# Designing a nanobody against a PaaI family thioesterase

The surface this nanobody covers is a stretch of β-strands and a neighbouring loop on a PaaI family thioesterase from Rhodococcus opacus. The strands present a mix of charged, polar and nonpolar side chains, and the loop exposes backbone groups that can form hydrogen bonds. Every structure and binding effect described here is computed, and none is measured.

The target sequence: MPTADVVTPPLGMDQHDAYRPDWLREVIGIRNVRTETDKITLTIRPERGICNHLGIVHGGLHITLIDHVMCGVLSSTRPDRYELLDLSLVYHRPASLLTEPDLVLHAVIDRQGRRITTVTASIASRSGRILTTAHGTFVPDGNA

The starting nanobody: EVQLVESGGGLVQAGGSLRLSCVASGITGGLNNVAWYRQPPGNERDWVATIIYEATFYADSVKGRFTVSRDNAKNTLYLQMNSLEPEDTATYYCWDNENKIWGQGTLVTVSS

This is the structural model for those sequences.
């Protein structure tokens, strides 16, 4: 499922399927999307339900946000469909939505070969503190 | 070696405007995660505004009055400050979050 307001469904996708609400997009609270040739920046204000009772975003949600933004840069700038083969992620700081309700997701396509595409991504606070960084390896899935 | 130099501070009357500049040297790849902070006399540094990639953010106290921008061809970060109030009196610092370096600061004094 395409993931952002500026993301167009892949060619050949049934309009009825693209009609389905994207609950993840609603939960993460996308406020702004900026796309360039090889990069995407999302500004999000997630719902508190993705946090523990202390307002800290669950670690698994960092992975989900990273996957979302990485897929976003590929789907919005490339014609092929891709599948994530490998993801390496580093937690630098917790994300507290009590003190910093806005987050910035950023992804850059680092290398695009014929069979392998690599993407780096980050999650940051509005003051610029890097919370999470990641590197992902993608392959075309053959189903355009 | 990364260095940041602020300029443009001075004395201005309330309601006035100033434009601060922060020139970066030793930067490659542009200014991608940079911010303005300010330190009022006798107080700690407070966050003012950030450019991070393609997004900008502002502290509530300056939203609508201050505008952060950059010129990557000149490696320069700007802060346009309008409708200045005496509470904006502070030393203003630029901060590069990627390289973890502060500028030397530029003093802004807003008189009644």
């Amino acid at each position: 499922m395409p993931t952002a307001d500026v993301v167009t469904p892949p060619l050949g996708m049934d309009q009825h399927d693209a009609y389905r609400p994207d609950w993840l997009r609603e939960v993460i609270g996308i406020r702004n999307v900026r796309t360039e040739t090889d990069k995407i920046t999302l500004t999000i204000r997630p719902e508190r339900g993705i946090c523990n009772h202390l307002g800290i975003v669950h670690g698994g949600l960092h992975i989900t946000l990273i996957d979302h933004v990485m897929c976003g840069v590929l789907s919005s700038t490339r014609p092929d469909r891709y599948e994530l083969l490998d993801l390496s992620l580093v937690y630098h700081r917790p994300a507290s939505l009590l003190t910093e309700p806005d987050l910035v997701l950023h992804a850059v396509i680092d290398r695009q070969g014929r069979r392998i595409t690599t993407v780096t991504a980050s999650i940051a606070s509005r003051s610029g503190r890097i919370l999470t960084t990641a590197h992902g390896t993608f392959v075309p899935d053959g189903n355009a | 070696e990364v260095q940041l130099v602020e300029s443009g501070g001075g004395l201005v009357q309330a309601g006035g405007s100033l434009r601060l500049s922060c020139v970066a040297s030793g930067i490659t790849g542009g200014l991608n995660n940079v911010a303005w902070y300010r330190q009022p006399p006798g107080n700690e540094r407070d966050w003012v505004a950030t450019i991070i990639y393609e997004a900008t953010f502002y502290a509530d106290s300056v939203k609508g009055r201050f505008t952060v921008s950059r010129d990557n061809a000149k490696n320069t970060l700007y802060l346009q400050m309008n409708s200045l109030e005496p509470e904006d009196t502070a030393t203003y610092y630029c901060w590069d979050n990627e390289n973890k370096i502060w500028g030397q600061g530029t003093l802004v004094t807003v008189s009644s």

Residues are numbered sequentially along each chain, without an antibody numbering scheme. At the start, the binder's CDR2 lies across the target's strands, near Arg34, Thr41, Val104 and His106. The binder's Asn33, Trp47, Thr50 and Asn97 gather around the target's loop at Arg126, Ser127 and Gly128. Every substitution is made in the binder, and each mutant is compared with the working design, the best one so far.

## The middle of CDR2

Glycine in place of Tyr53: keep or toss, as far as binding goes? Either, since predicted binding is about the same. The tyrosine rests against the target's His106, while glycine only grazes His106 and Thr41. Nearby, the binder's Glu54 trades its salt bridge with the target's Lys39 for contact with Glu36, and the binder's Tyr58 gains a backbone hydrogen bond to the target's Arg126. The ring appears dispensable here, or these shifts make up for it. The working design keeps Tyr53.

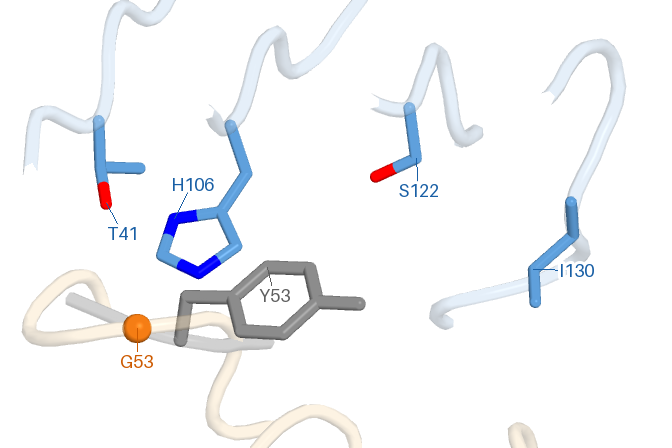
Glycine in place of Tyr53 near the target's Thr41, His106, Ser122 and Ile130, with the old side chain in gray, the new residue in orange and the target's residues in blue. Throughout, dashed lines are the polar contacts of just the one model drawn; only those that persist from model to model count as bonds in the text.

Say we put serine in place of Thr50: is that a gain, a loss or no real change? No real change is predicted. Threonine hydrogen-bonds to the backbone of the target's Arg126 and Ser127. Serine, which also has a hydroxyl, keeps the bond to Arg126 and still sits against Ser127. The binder's Ile52 picks up contact with Arg126, while its Asn97 loses part of its hold on the loop and its Glu54 loses the salt bridge. A small hydroxyl side chain seems to be enough, and Thr50 stays.

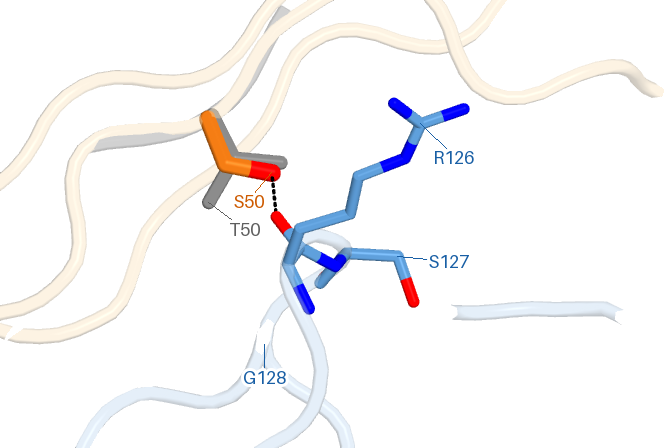
Serine in place of Thr50, beside the target's Arg126, Ser127 and Gly128.

Would lysine in place of Thr50 hurt the binder's grip? Yes, it is predicted to weaken binding greatly, and the mutant has no reliable docked position. Threonine and serine both fit close against the target's loop. Lysine probably cannot fit its long chain into that space, and it would bring a positive charge toward the target's Arg126.

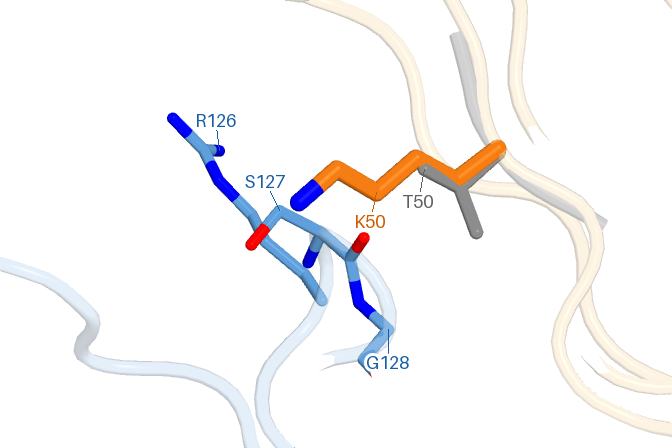
Lysine in place of Thr50, overlaid on the earlier design's pose beside the target's Arg126, Ser127 and Gly128.

If the binder carried arginine in place of Tyr53, would binding get stronger? No, it is expected to be far weaker, and how the two proteins meet becomes uncertain. Losing the ring's contact with the target's His106 is unlikely to be the whole reason, because glycine is tolerated. More plausibly, a long cationic side chain is unwelcome on a surface already rich in arginine and lysine.

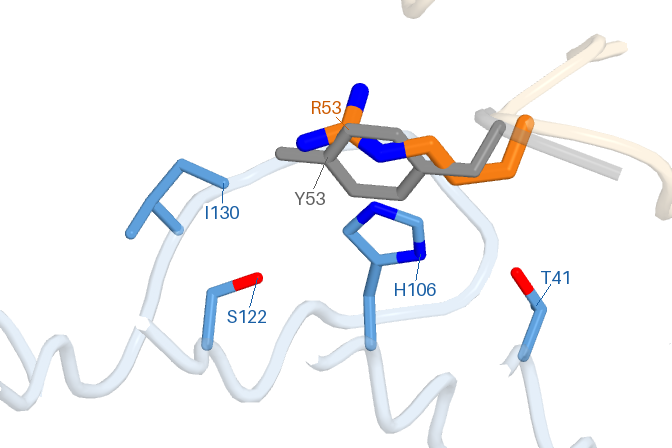
Arginine in place of Tyr53, with the target's Thr41, His106, Ser122 and Ile130.

So if we introduce serine in place of Ile52, does binding go down? Yes, the prediction drops sharply, with no dependable binding arrangement. Isoleucine lies against the target's Val104 and Gly128, linking a strand to the loop. Serine is short and polar, so it would likely leave that nonpolar spot poorly covered.

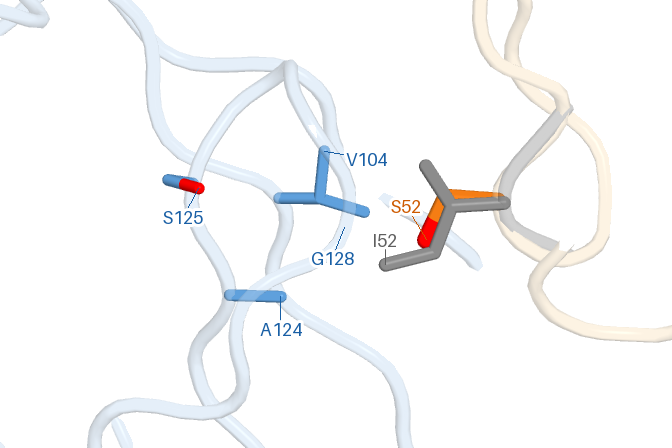
Serine in place of Ile52, overlaid on the earlier pose near the target's Val104, Ala124, Ser125 and Gly128.

Does proline in place of Ile52, together with leucine in place of Tyr53, raise, lower or preserve binding? It lowers predicted binding by a wide margin, and the mutant cannot be placed on the target with confidence. The pair replaces the side chains that touch the target's Val104, Gly128 and His106, and proline also restricts the backbone. This mutant alone cannot apportion the blame. The working design is still the starting sequence.

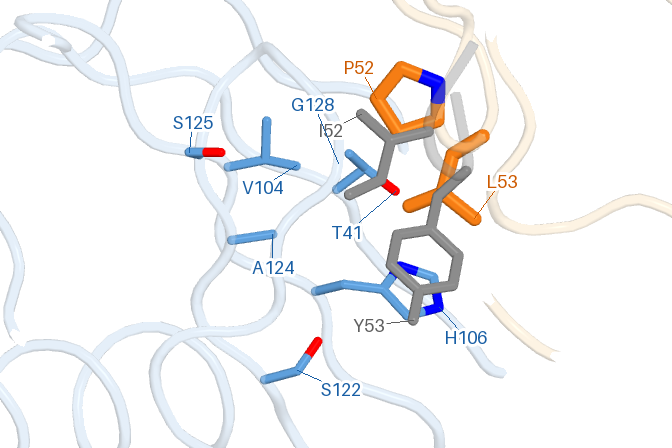
Proline in place of Ile52 and leucine in place of Tyr53, overlaid on the earlier pose with target residues including Thr41, Val104, His106 and Gly128.

## CDR2 along the target's strands

Leucine in place of Glu54: keep or toss? Keep, because predicted binding improves. Glutamate touches the target's Arg34 and Thr41 and forms a salt bridge with Lys39, but it also sits near the like charge of Glu36. Leucine lies against all four of these residues and Thr35, and makes a backbone hydrogen bond to Thr41. Charged side chains have nonpolar stems, and covering them while removing a repulsion apparently outweighs the lost salt bridge. Leu54 joins the working design.

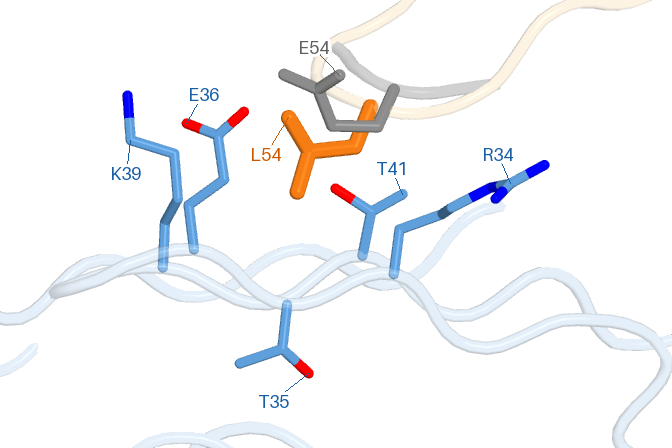
Leucine in place of Glu54, among the target's Arg34, Thr35, Glu36, Lys39 and Thr41.

Say we now put leucine in place of Ile52: gain, loss or no real change? The prediction is a gain. In the working design, isoleucine touches only the target's Val104, whereas leucine reaches both Val104 and Gly128. The binder's Leu54 also extends its contact to the target's Ile40, although the binder's Asn97 loses a hydrogen bond to Ser127 and its packing against Gly128. Leucine is the same size as isoleucine but branches farther from the backbone, which may suit this gap better. Leu52 is carried forward.

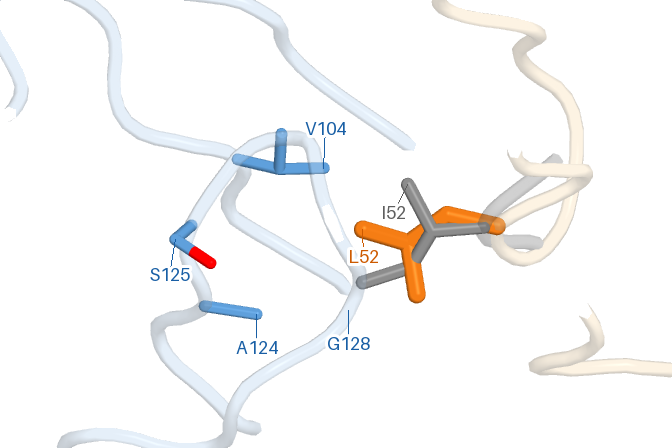
Leucine in place of Ile52, near the target's Val104, Ala124, Ser125 and Gly128.

Would aspartate in place of both Leu52 and Tyr53 hurt the grip? Yes, modelled binding is much weaker, and no trustworthy complex emerges. Leu52 covers the target's Val104 and Gly128, and Tyr53 at this stage touches the target's Thr41 and His106 and hydrogen-bonds to Ser122. Burying two carboxylates there would probably cost much of their hydration, though their separate effects are unknown.

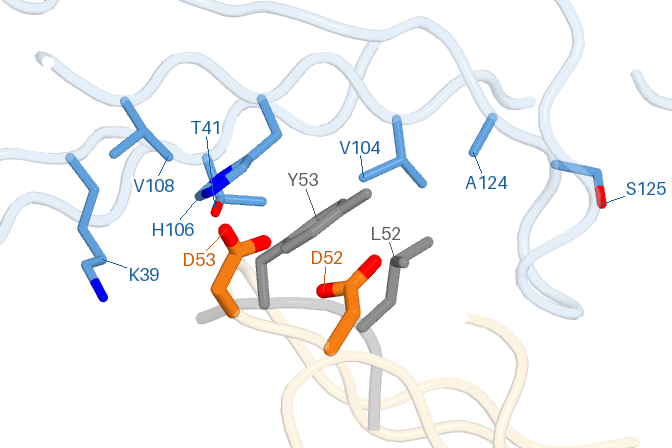
Aspartate in place of Leu52 and Tyr53, overlaid on the earlier pose with target residues including Lys39, Thr41, Val104 and His106.

If the binder carried tyrosine in place of Leu54 and serine in place of Ala55, would binding get stronger? No, it is predicted to weaken greatly. Tyrosine touches only the target's Arg34 and Glu36, giving up leucine's contacts with Thr35, Lys39, Ile40 and Thr41, along with the backbone hydrogen bond. Alanine brushes the target's Thr41 and Thr43, while serine makes no consistent contact. The ring may be too bulky to settle against the strands, but the serine could also contribute.

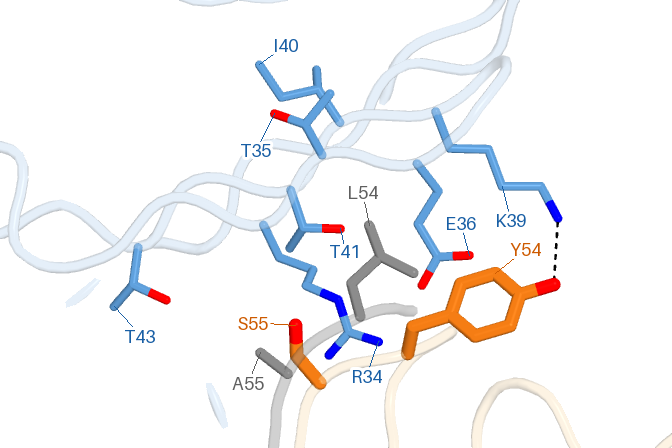
Tyrosine in place of Leu54 and serine in place of Ala55, with target residues including Arg34, Glu36, Lys39, Thr41 and Thr43.

If we introduce proline alone in place of Leu52, does binding go down? Yes, it falls steeply in the prediction, and the binder's placement becomes unreliable. Proline probably cannot span the target's Val104 and Gly128 as leucine does, and it may distort CDR2. Taken with the serine result, this suggests that the position needs a sizeable aliphatic side chain.

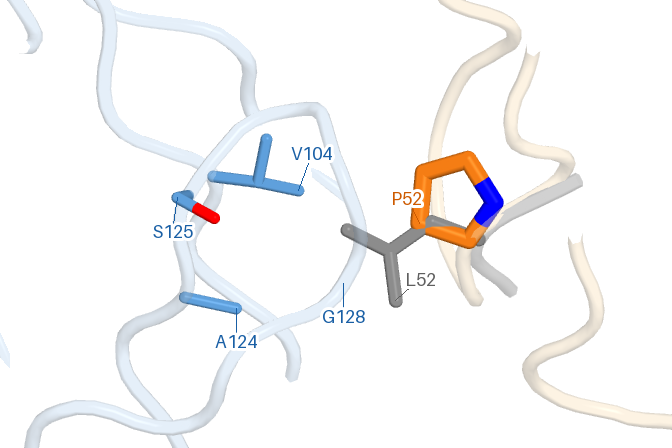
Proline in place of Leu52, overlaid on the earlier pose near the target's Val104, Ala124, Ser125 and Gly128.

## Across the binder's loops

Does arginine in place of Asn99, in CDR3, raise, lower or preserve binding? It is predicted to preserve it. Neither side chain makes lasting contact with the target, so the added charge seems to have little to act on. The working design retains Asn99.

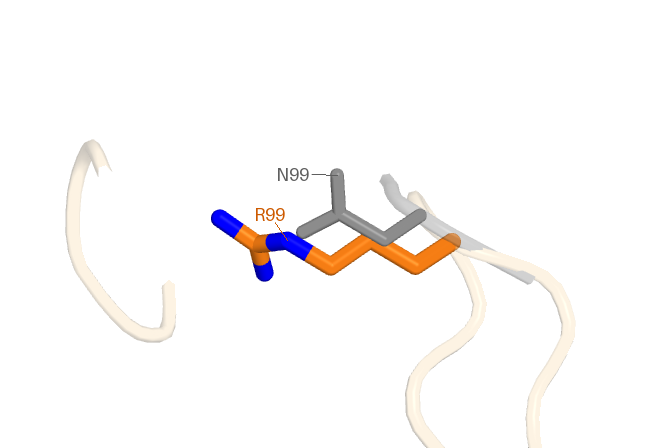
Arginine in place of Asn99, with no target residue close enough to be drawn.

Aspartate in place of both Asn33 and Leu54: keep or toss? Toss, as computed binding is far worse and the mutant finds no convincing position. Asn33, in CDR1, hydrogen-bonds to the backbone of the target's Gly128, and aspartate lacks its amide donor. At position 54, aspartate would give up leucine's broad nonpolar contact and return a negative charge near the target's Glu36. Either change could be responsible, or both.

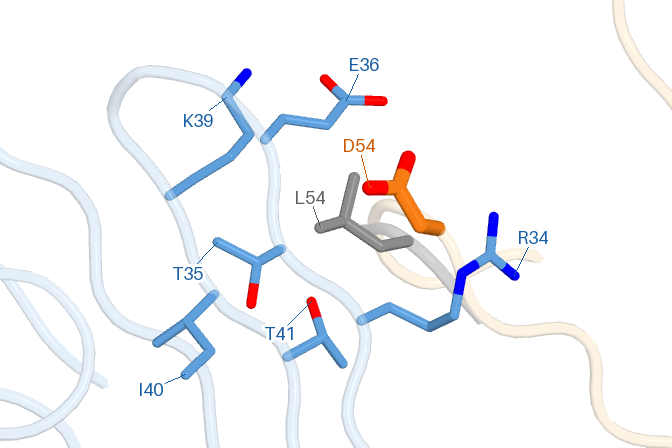
Aspartate in place of Leu54, overlaid on the earlier pose among the target's Arg34, Thr35, Glu36, Lys39, Ile40 and Thr41.

Say we put leucine alone in place of Tyr53: gain, loss or no real change? A large loss is predicted, and the docking is uncertain. Leucine cannot reproduce the tyrosine's hydrogen bond to the target's Ser122, and may fit poorly against Thr41 and His106. Yet glycine, with no side chain, is tolerated in the starting design, so lost contacts do not fully explain this result.

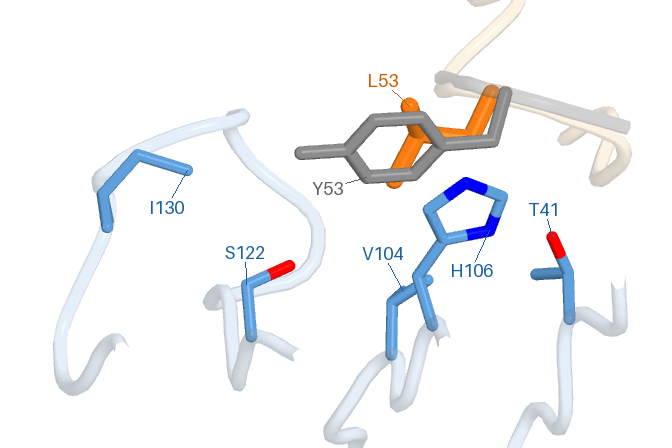
Leucine in place of Tyr53, with the target's Thr41, Val104, His106, Ser122 and Ile130.

## The flank of CDR2

Would threonine in place of Phe57, with glutamine in place of Tyr58, hurt the grip? No, it is predicted to improve it. Phenylalanine lies against the target's Thr43, Val104 and Arg126. Threonine keeps only the Arg126 contact but adds a hydrogen bond to that residue's backbone, and glutamine preserves the backbone hydrogen bond that Tyr58 makes to it. The binder's Asp60 gains a salt bridge with Arg126, while its Asn97 shifts its hydrogen bond from the target's Gly128 to Ser127 and again rests against Gly128. Closer polar pairing with the loop may explain the gain, although neither substitution can be credited alone. Both enter the working design.

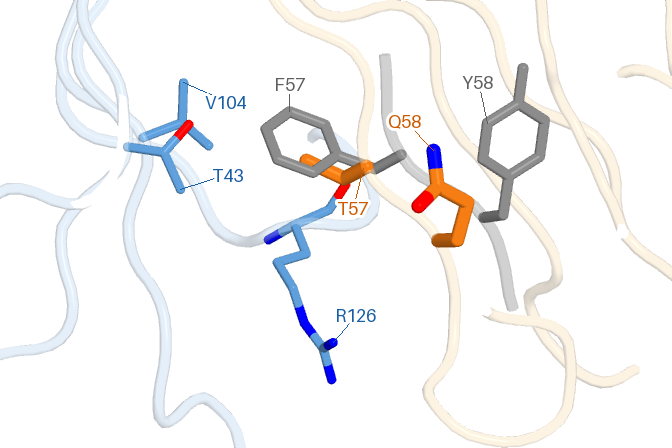
Threonine in place of Phe57 and glutamine in place of Tyr58, near the target's Thr43, Val104 and Arg126.

## What this target wants from a binder

The best design overall carries Leu52, Leu54, Thr57 and Gln58. Its modelled interface is confident, and it is predicted to bind far better than the starting nanobody.

Its sequence: EVQLVESGGGLVQAGGSLRLSCVASGITGGLNNVAWYRQPPGNERDWVATILYLATTQADSVKGRFTVSRDNAKNTLYLQMNSLEPEDTATYYCWDNENKIWGQGTLVTVSS

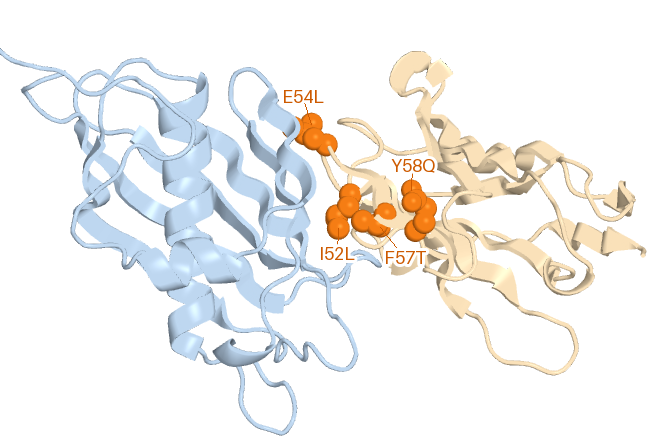
The whole final complex, with the target in pale blue, the binder in pale orange and the side chains that differ from the start as orange spheres.

On the target's strands, the predictions favor medium-sized aliphatic side chains. Leucine at binder position 52 spans the target's Val104 and the loop's Gly128. Leucine at 54 covers the target's Arg34 to Glu36 and Lys39 to Thr41, and fares better than a glutamate that offers a salt bridge. Tyrosine remains at 53 against the target's His106, with glycine the only tolerated replacement among those tried.

At the target's loop, the predictions favor polar groups that meet the backbone from Arg126 to Gly128. These come from the binder's Asn33 and Asn97, a small hydroxyl residue at 50, and the Thr57 and Gln58 pair. The binder's Trp47 adds packing, and its Asp60 pairs with the charge of Arg126.

The predictions argue against lysine at binder position 50, serine or proline at 52, and arginine or leucine at 53. They also disfavor paired aspartates at 52 and 53 or at 33 and 54, and tyrosine at 54 combined with serine at 55. Positive charge on the binder is tolerated at position 99, away from contact, but fares badly at both positions where it is pressed against the target.